# Substitutions in a nanobody against a molybdopterin synthase sulfur carrier subunit

The target was the sulfur carrier subunit of molybdopterin synthase from Actinomycetota, a small protein that supplies sulfur for molybdenum cofactor synthesis.

Target sequence: MAKALVRLPVGIAGPEGPARLECEGRTVGDALAACVAGQPRLRTRIFREDGSVWVGIFVNGHNIRQGGGLDTPLRDGDEIRLLPPIAGG

Starting nanobody: QVQLVETGGGLVQTGGSLRLSCKASGRTDSLRTAGWFRQAPGKERDFVAKILVKIGIKTYADSVKGRFTISRDNASNMVYLLMNNLKPEDTAVYYCAASESYADGGYIESDYNYWGQGTQVTVSS

Predicted structure:
């Protein structure tokens, strides 16, 4: 388990939501699951109905789509940045 | 080292309901995706439904949307498939499957590492 800092823009967290959350997980997906467990309204803002993600996800500056996706391993102190979805429905 | 066991299959009339259960045992903390597949005689195993077990996101094949519901109870390591409004074309052996990966897939057999033995569902006219 690694403790990661998840950074949430207003477009994802909402105006009264947290800009940052500390979430634990072995992978990006696990950490985001922990974040959603603590903040359930984030689930539909991060994940589509099919389990894919709306959002861009970067770990320490690197887009996870260029690597292991939600299976990307985490280390203590890693930073996960979420970027708002591209415009559309 | 994950074992899956399905229960709940049987014979039911058209329009009826069944609930399938899948119990996972072993190193279940590593599981990230669980799913149900079905295989009619002479056909390949076809995707029915999947759930991201840690997140709760559910996905269904078009042929079962609105009739089938996948769910999970992580405390008991159970995954369920509630099948309502059953039709003769739903007749198949139903298999529980699981993966340690979130990966984009989950729609085909090769996306899953662990499989149960299957349980027969027969829907009579």

The site on the target combined helical residues Gly29, Asp30, Ala33 and Arg43 with loop residues Arg26, Thr27, Phe47 to Gly51, Leu70 and Asp71. All structures and outcomes here are unverified computational predictions, not measurements.

Initially, the nanobody's Arg32 (CDR1) and Lys54 (CDR2) formed salt bridges with target Asp30. Also in CDR2, Leu52 met target Gly51, while Ile55 and Ile57 lay against target Phe47. In CDR3, Ser101, Tyr102 and Ala103 hydrogen-bonded to target Asp71.

Numbering is sequential along each chain, not an antibody scheme. Each variant carried two nanobody substitutions and was compared with the working design, the best up to that point.

## Isoleucine 55 to aspartate, tyrosine 107 to asparagine

In the Asp55/Asn107 variant, predicted binding was far weaker than in the starting design, with no reliable binding geometry. Ile55 had packed against target Ala33, Arg43 and Phe47, whereas Tyr107 in CDR3 only grazed target Asp50. Burying a carboxylate against that largely nonpolar patch was plausibly costly.

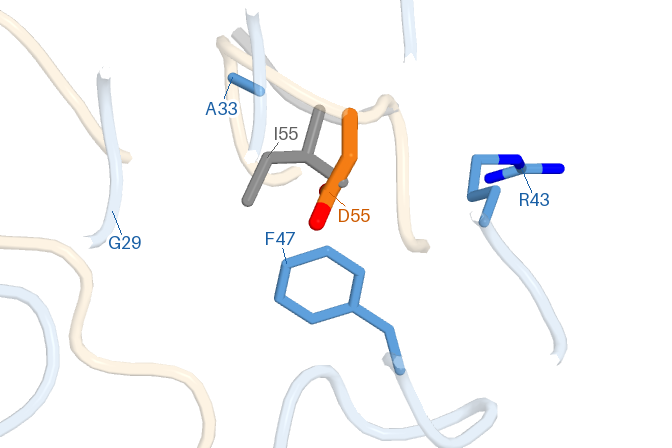
Isoleucine 55 to aspartate, overlaid on the earlier pose near target Ala33, Arg43 and Phe47, with old side chains gray, new ones orange and target residues blue. Each close-up shows one of several predicted models, with close polar atoms joined by dashes; the text counts only contacts that most of the models share.

## Isoleucine 55 to methionine, isoleucine 57 to tyrosine

The computed outcome for Met55 with Tyr57 was negative for binding. Met55 still packed against target Ala33 and Phe47, and Tyr57 added a hydrogen bond to the backbone of target Arg43. However, binder Arg32 now lay near target Arg26, and repulsion may have offset the added contacts.

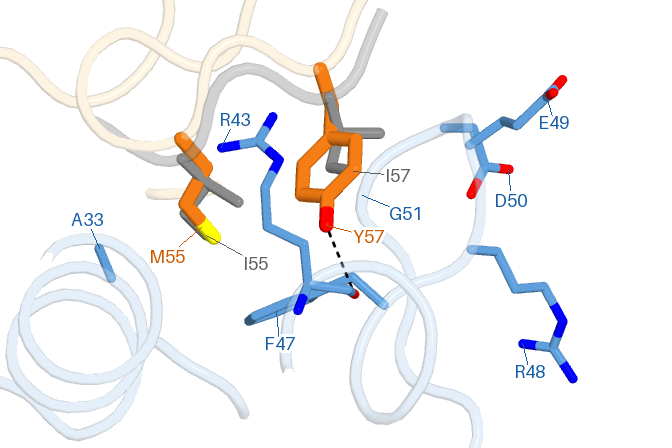
Isoleucine 55 to methionine and isoleucine 57 to tyrosine, with target Arg43 and Phe47.

## Lysine 54 to valine, isoleucine 57 to tyrosine

Val54 and Tyr57, placed in the working design, shifted predicted binding very unfavorably and left the pose uncertain. Valine could not reproduce lysine's salt bridge to target Asp30. Since Tyr57 had docked in the preceding variant, the lost charge was the stronger suspect.

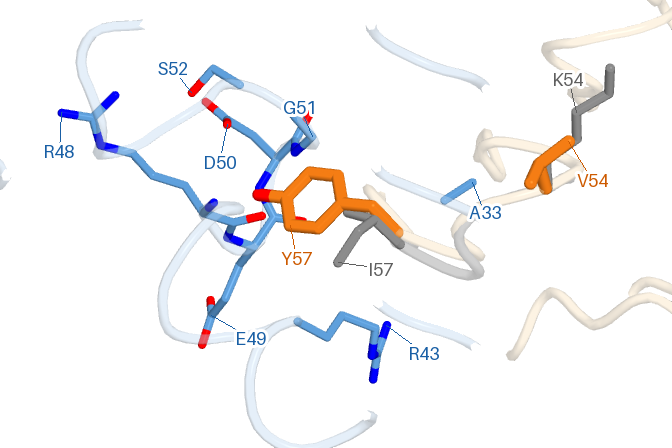
Lysine 54 to valine and isoleucine 57 to tyrosine, overlaid on the earlier pose near target Ala33, Arg43 and Glu49.

## Glycine 56 to isoleucine, isoleucine 108 to arginine

Ile56 with Arg108 likely favored complex formation, and this variant became the working design. The contacts did not explain the gain. Gly56's backbone hydrogen bond to target Arg43 gave way to a glancing touch, binder Ile57 lost its packing there, and position 108 in CDR3 made no lasting contact before or after.

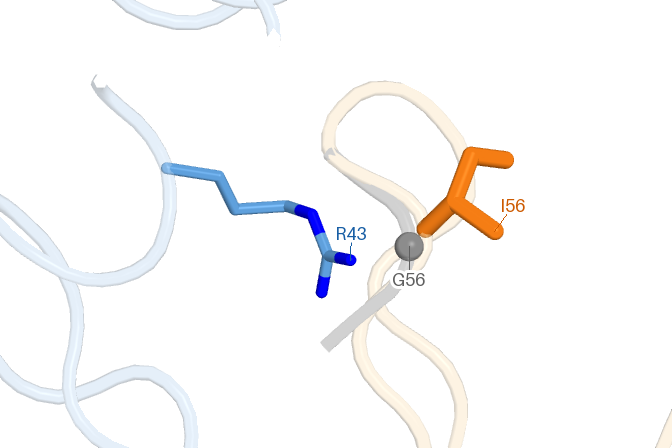
Glycine 56 to isoleucine, beside target Arg43.

## Arginine 32 to asparagine, serine 101 to alanine

In the Asn32/Ala101 variant, modelled binding was much weaker, and no dependable complex emerged. Neutral asparagine could not form Arg32's salt bridge to target Asp30, and alanine lacked the hydroxyl of Ser101, which had bonded to target Asp71. The two effects could not be separated.

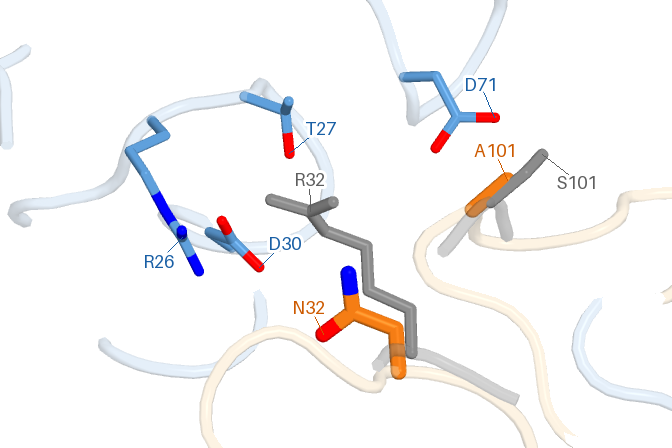
Arginine 32 to asparagine and serine 101 to alanine, with target Asp30 and Asp71.

## Isoleucine 56 to glycine, isoleucine 57 to proline

The computed outcome for Gly56 with Pro57 was roughly flat, so the working design stayed. Gly56 made no steady contact. Pro57 packed against target Asp50 and Gly51, giving up isoleucine's contacts with target Phe47 and Glu49, which suggested some latitude in this part of CDR2.

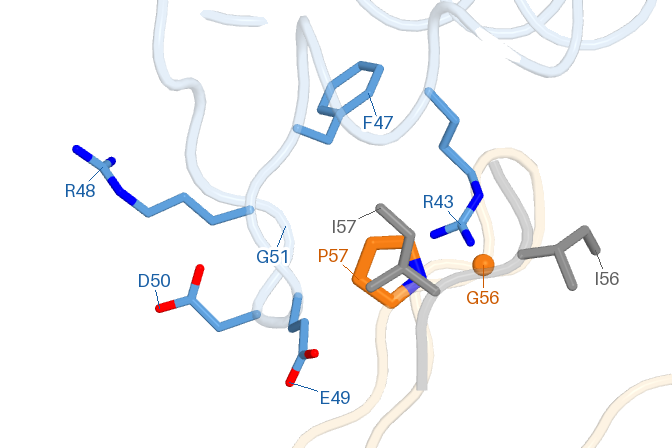
Isoleucine 56 to glycine and isoleucine 57 to proline, with target Arg43 and Phe47 to Gly51.

## Arginine 32 to leucine, serine 101 to glutamate

Introducing Leu32 and Glu101 shifted predicted binding sharply for the worse, without a trustworthy pose. The salt bridge to target Asp30 was again removed, and an acid replaced the serine beside target Asp71. Both severe losses involving position 32 thus shared the removal of its positive charge.

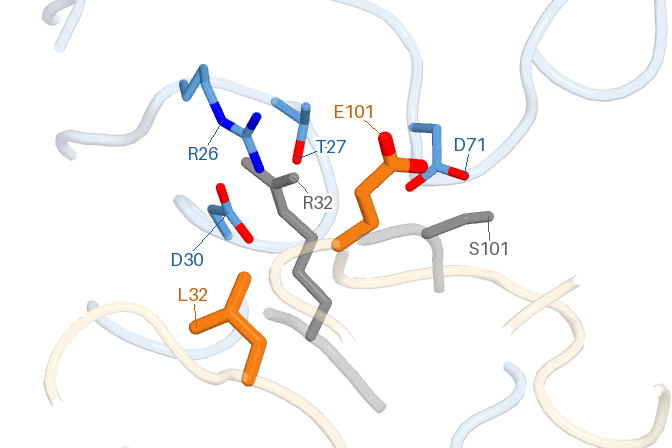
Arginine 32 to leucine and serine 101 to glutamate, with target Asp30 and Asp71.

## Leucine 52 to glutamine, lysine 54 to methionine

Gln52 with Met54 likely disfavored complex formation strongly. Gln52 only brushed target Gly51, where leucine had packed, and Met54 traded the salt bridge for faint contact with target Asp30 and Ala33. Methionine approximates lysine's length, so reach without charge appeared insufficient, although Gln52 may have contributed.

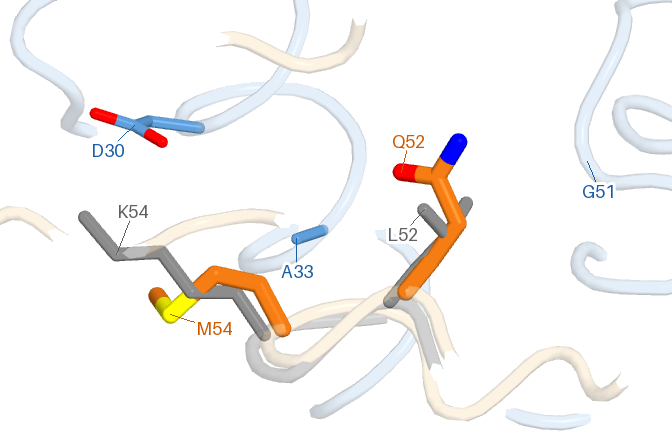
Leucine 52 to glutamine and lysine 54 to methionine, with target Asp30, Ala33 and Gly51.

## Arginine 32 to lysine, glutamate 100 to serine

In the Lys32/Ser100 variant, predicted binding was weaker than in the working design. Lys32 kept the salt bridge to target Asp30, and position 100 in CDR3 remained marginally in touch with target Asp71. Arginine's broader guanidinium group may have fitted better, but the contacts showed no clear cause.

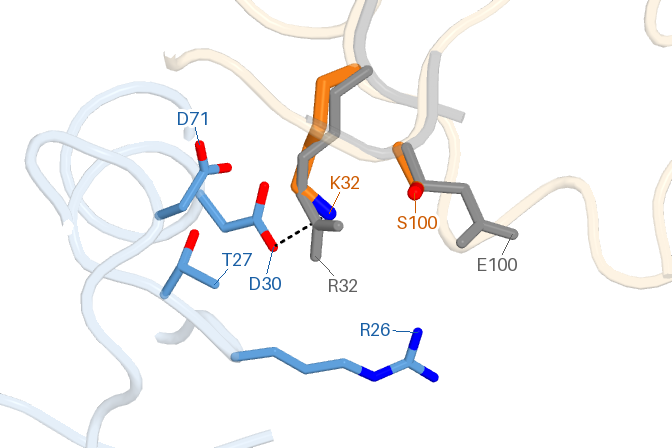
Arginine 32 to lysine and glutamate 100 to serine, with target Asp30 and Asp71.

## Leucine 52 to threonine, tyrosine 102 to phenylalanine

The computed outcome for Thr52 with Phe102 was strongly negative, with no settled pose. Tyr102 had packed against target Gly29, Leu70 and Asp71 while hydrogen-bonding to both the side chain and backbone of target Asp30. Phenylalanine kept the ring but lacked the hydroxyl, and the shorter threonine may have lost leucine's packing on target Gly51.

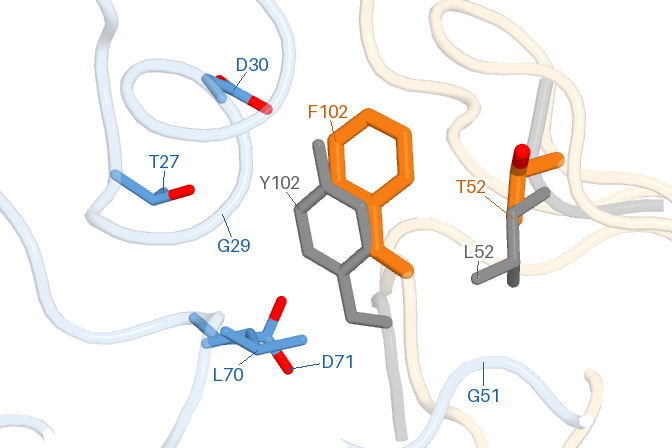
Leucine 52 to threonine and tyrosine 102 to phenylalanine, overlaid on the earlier pose near target Asp30, Gly51 and Leu70.

## Serine 101 to threonine, tyrosine 107 to serine

Thr101 and Ser107, placed in the working design, shifted modelled binding unfavorably. Thr101 packed against target Asp71 instead of hydrogen-bonding, and Ser107 lost tyrosine's light touch on target Asp50. Binder Thr59 gained a hydrogen bond to that aspartate's backbone, apparently without compensating.

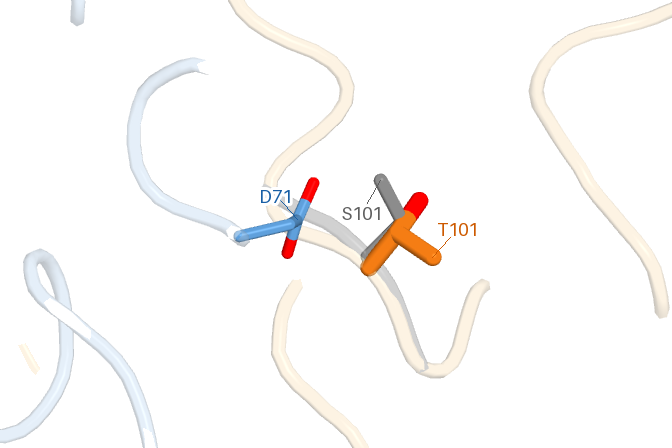
Serine 101 to threonine, beside target Asp71.

## Leucine 52 to arginine, threonine 59 to arginine

Arg52 with Arg59 likely disfavored complex formation greatly, and the nanobody could not be placed with confidence. Leu52 had rested on target Gly51, while Thr59 in CDR2 had bonded to the backbone of target Glu49 and packed against target Asp50. Despite the loop's acidity, two long cations may have fitted poorly.

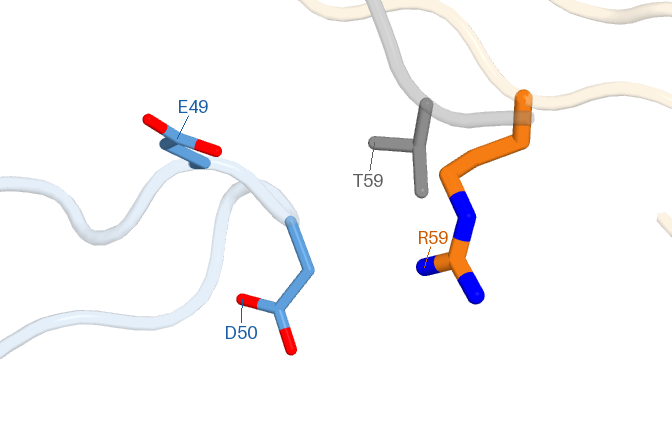
Threonine 59 to arginine, with target Glu49 and Asp50.

## Threonine 59 to lysine, tyrosine 102 to threonine

In the Lys59/Thr102 variant, predicted binding was far weaker and the geometry unresolved. Threonine offered a hydroxyl at 102, but probably lacked the reach and ring surface to span target Asp30 and Leu70. Lys59 also replaced the threonine bonded to target Glu49's backbone.

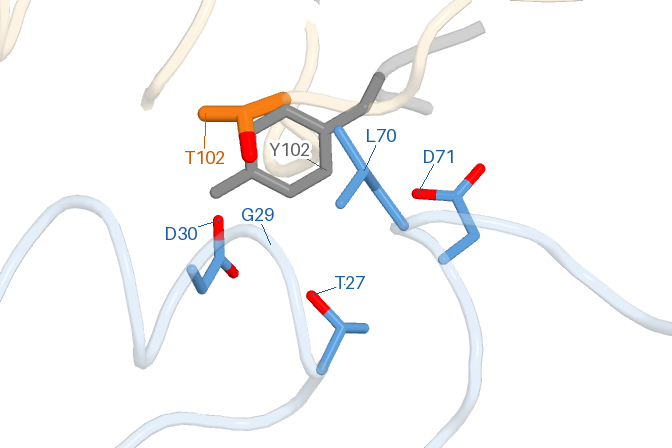
Tyrosine 102 to threonine, with target Gly29, Asp30, Leu70 and Asp71.

## Isoleucine 57 to alanine, serine 101 to aspartate

The computed outcome for Ala57 with Asp101 was about flat, and neither was kept. Ala57 packed only against target Asp50, and Asp101 put a like charge beside target Asp71. Binder Ile56 gained a backbone hydrogen bond to target Arg43, while binder Ile55 left target Ala33. Tolerance here made Arg32's removal the likelier cause of the earlier paired losses.

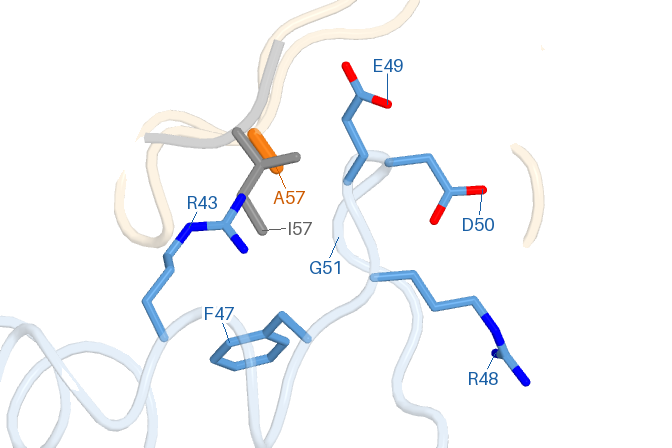
Isoleucine 57 to alanine, with target Arg43 and Phe47 to Gly51.

## Threonine 33 to isoleucine, serine 101 to histidine

Ile33 and His101 together shifted predicted binding favorably and were carried into the working design. Position 33 in CDR1 had no persistent target contact either way, and His101 only skimmed target Asp71. The contacts left the gain unexplained, but serine's hydrogen bond was evidently dispensable.

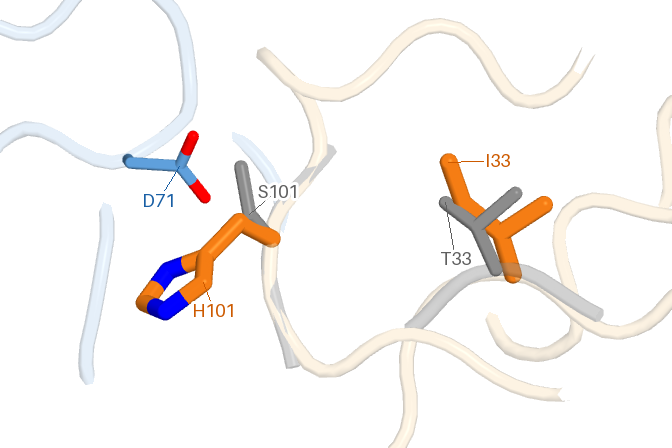
Threonine 33 to isoleucine and serine 101 to histidine, with target Asp71.

## Tyrosine 102 to leucine, tyrosine 107 to lysine

Leu102 with Lys107 likely disfavored complex formation severely, yielding no credible pose. Leucine retained nonpolar bulk but could not supply Tyr102's side-chain hydrogen bonds to target Asp30. Tyr107 had only grazed target Asp50, so position 102 seemed the more probable cause.

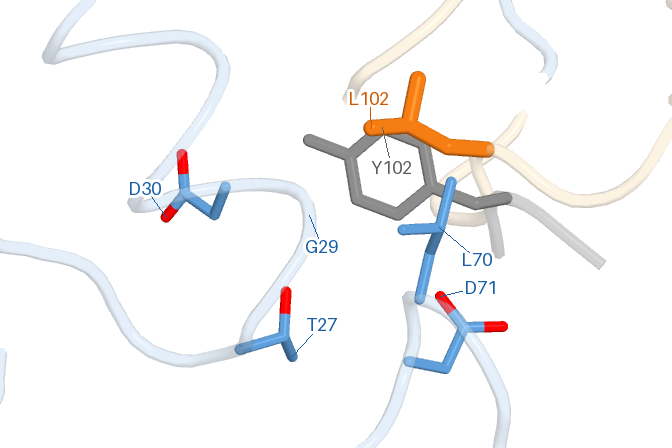
Tyrosine 102 to leucine, with target Gly29, Asp30, Leu70 and Asp71.

## Isoleucine 55 to asparagine, threonine 59 to histidine

In the Asn55/His59 variant, modelled binding was weaker. Asn55 kept contact with target Ala33 but lost target Phe47 and the backbone bond to target Arg43. His59 packed against target Asp50 instead of bonding to target Glu49's backbone. Elsewhere in the binder, Lys54 lost its salt bridge and Ile57 its packing on target Glu49, probably outweighing Tyr107's new hydrogen bond to target Asp50.

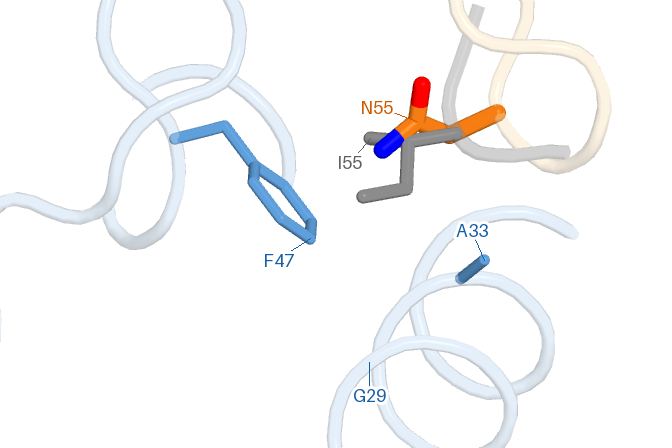
Isoleucine 55 to asparagine, with target Gly29, Ala33 and Phe47.

## Leucine 52 to phenylalanine, threonine 59 to asparagine

The computed outcome for Phe52 with Asn59 was positive, and both were kept. Phe52 still packed on target Gly51, whose exposed backbone may suit a flat ring. Asn59 preserved the hydrogen bond to target Glu49's backbone, and binder Tyr102 gained one to target Gly29's backbone. Neither substitution could be credited alone.

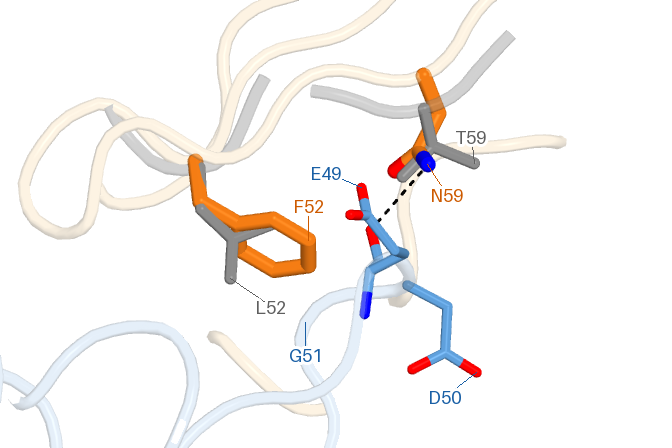
Leucine 52 to phenylalanine and threonine 59 to asparagine, with target Glu49, Asp50 and Gly51.

## The resulting design

That variant was the best overall, carrying Ile33, Phe52, Ile56, Asn59, His101 and Arg108. It was predicted to bind far better than the starting nanobody, through a confidently modelled interface that also included a salt bridge from binder Asp29 to target Arg26.

Final nanobody: QVQLVETGGGLVQTGGSLRLSCKASGRTDSLRIAGWFRQAPGKERDFVAKIFVKIIIKNYADSVKGRFTISRDNASNMVYLLMNNLKPEDTAVYYCAASEHYADGGYRESDYNYWGQGTQVTVSS

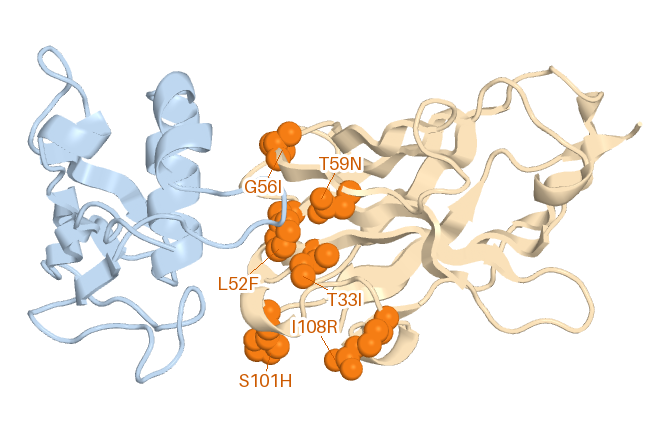
The final complex, with the target pale blue, the nanobody pale orange and side chains that differ from the start as orange spheres.

## What the target wants from a binder

Although substitutions were always paired, the predictions consistently favored surrounding target Asp30 with binder Arg32, Lys54 and Tyr102. The first two supplied positive charge. The tyrosine combined a hydroxyl with a ring packed against target Gly29 and Leu70, while its backbone and that of binder Ala103 held target Asp71.

Along the target's Phe47 to Gly51 loop, they favored isoleucine at binder position 55, a large nonpolar residue at 52, and a compact, neutral hydrogen-bonding residue at 59. Binder positions 56, 57 and 101 were more permissive.

The predictions argued against neutralizing binder positions 32 or 54, replacing Tyr102, placing polar residues at 52 or 55, and adding long cations at 59 merely because the neighboring target loop was acidic.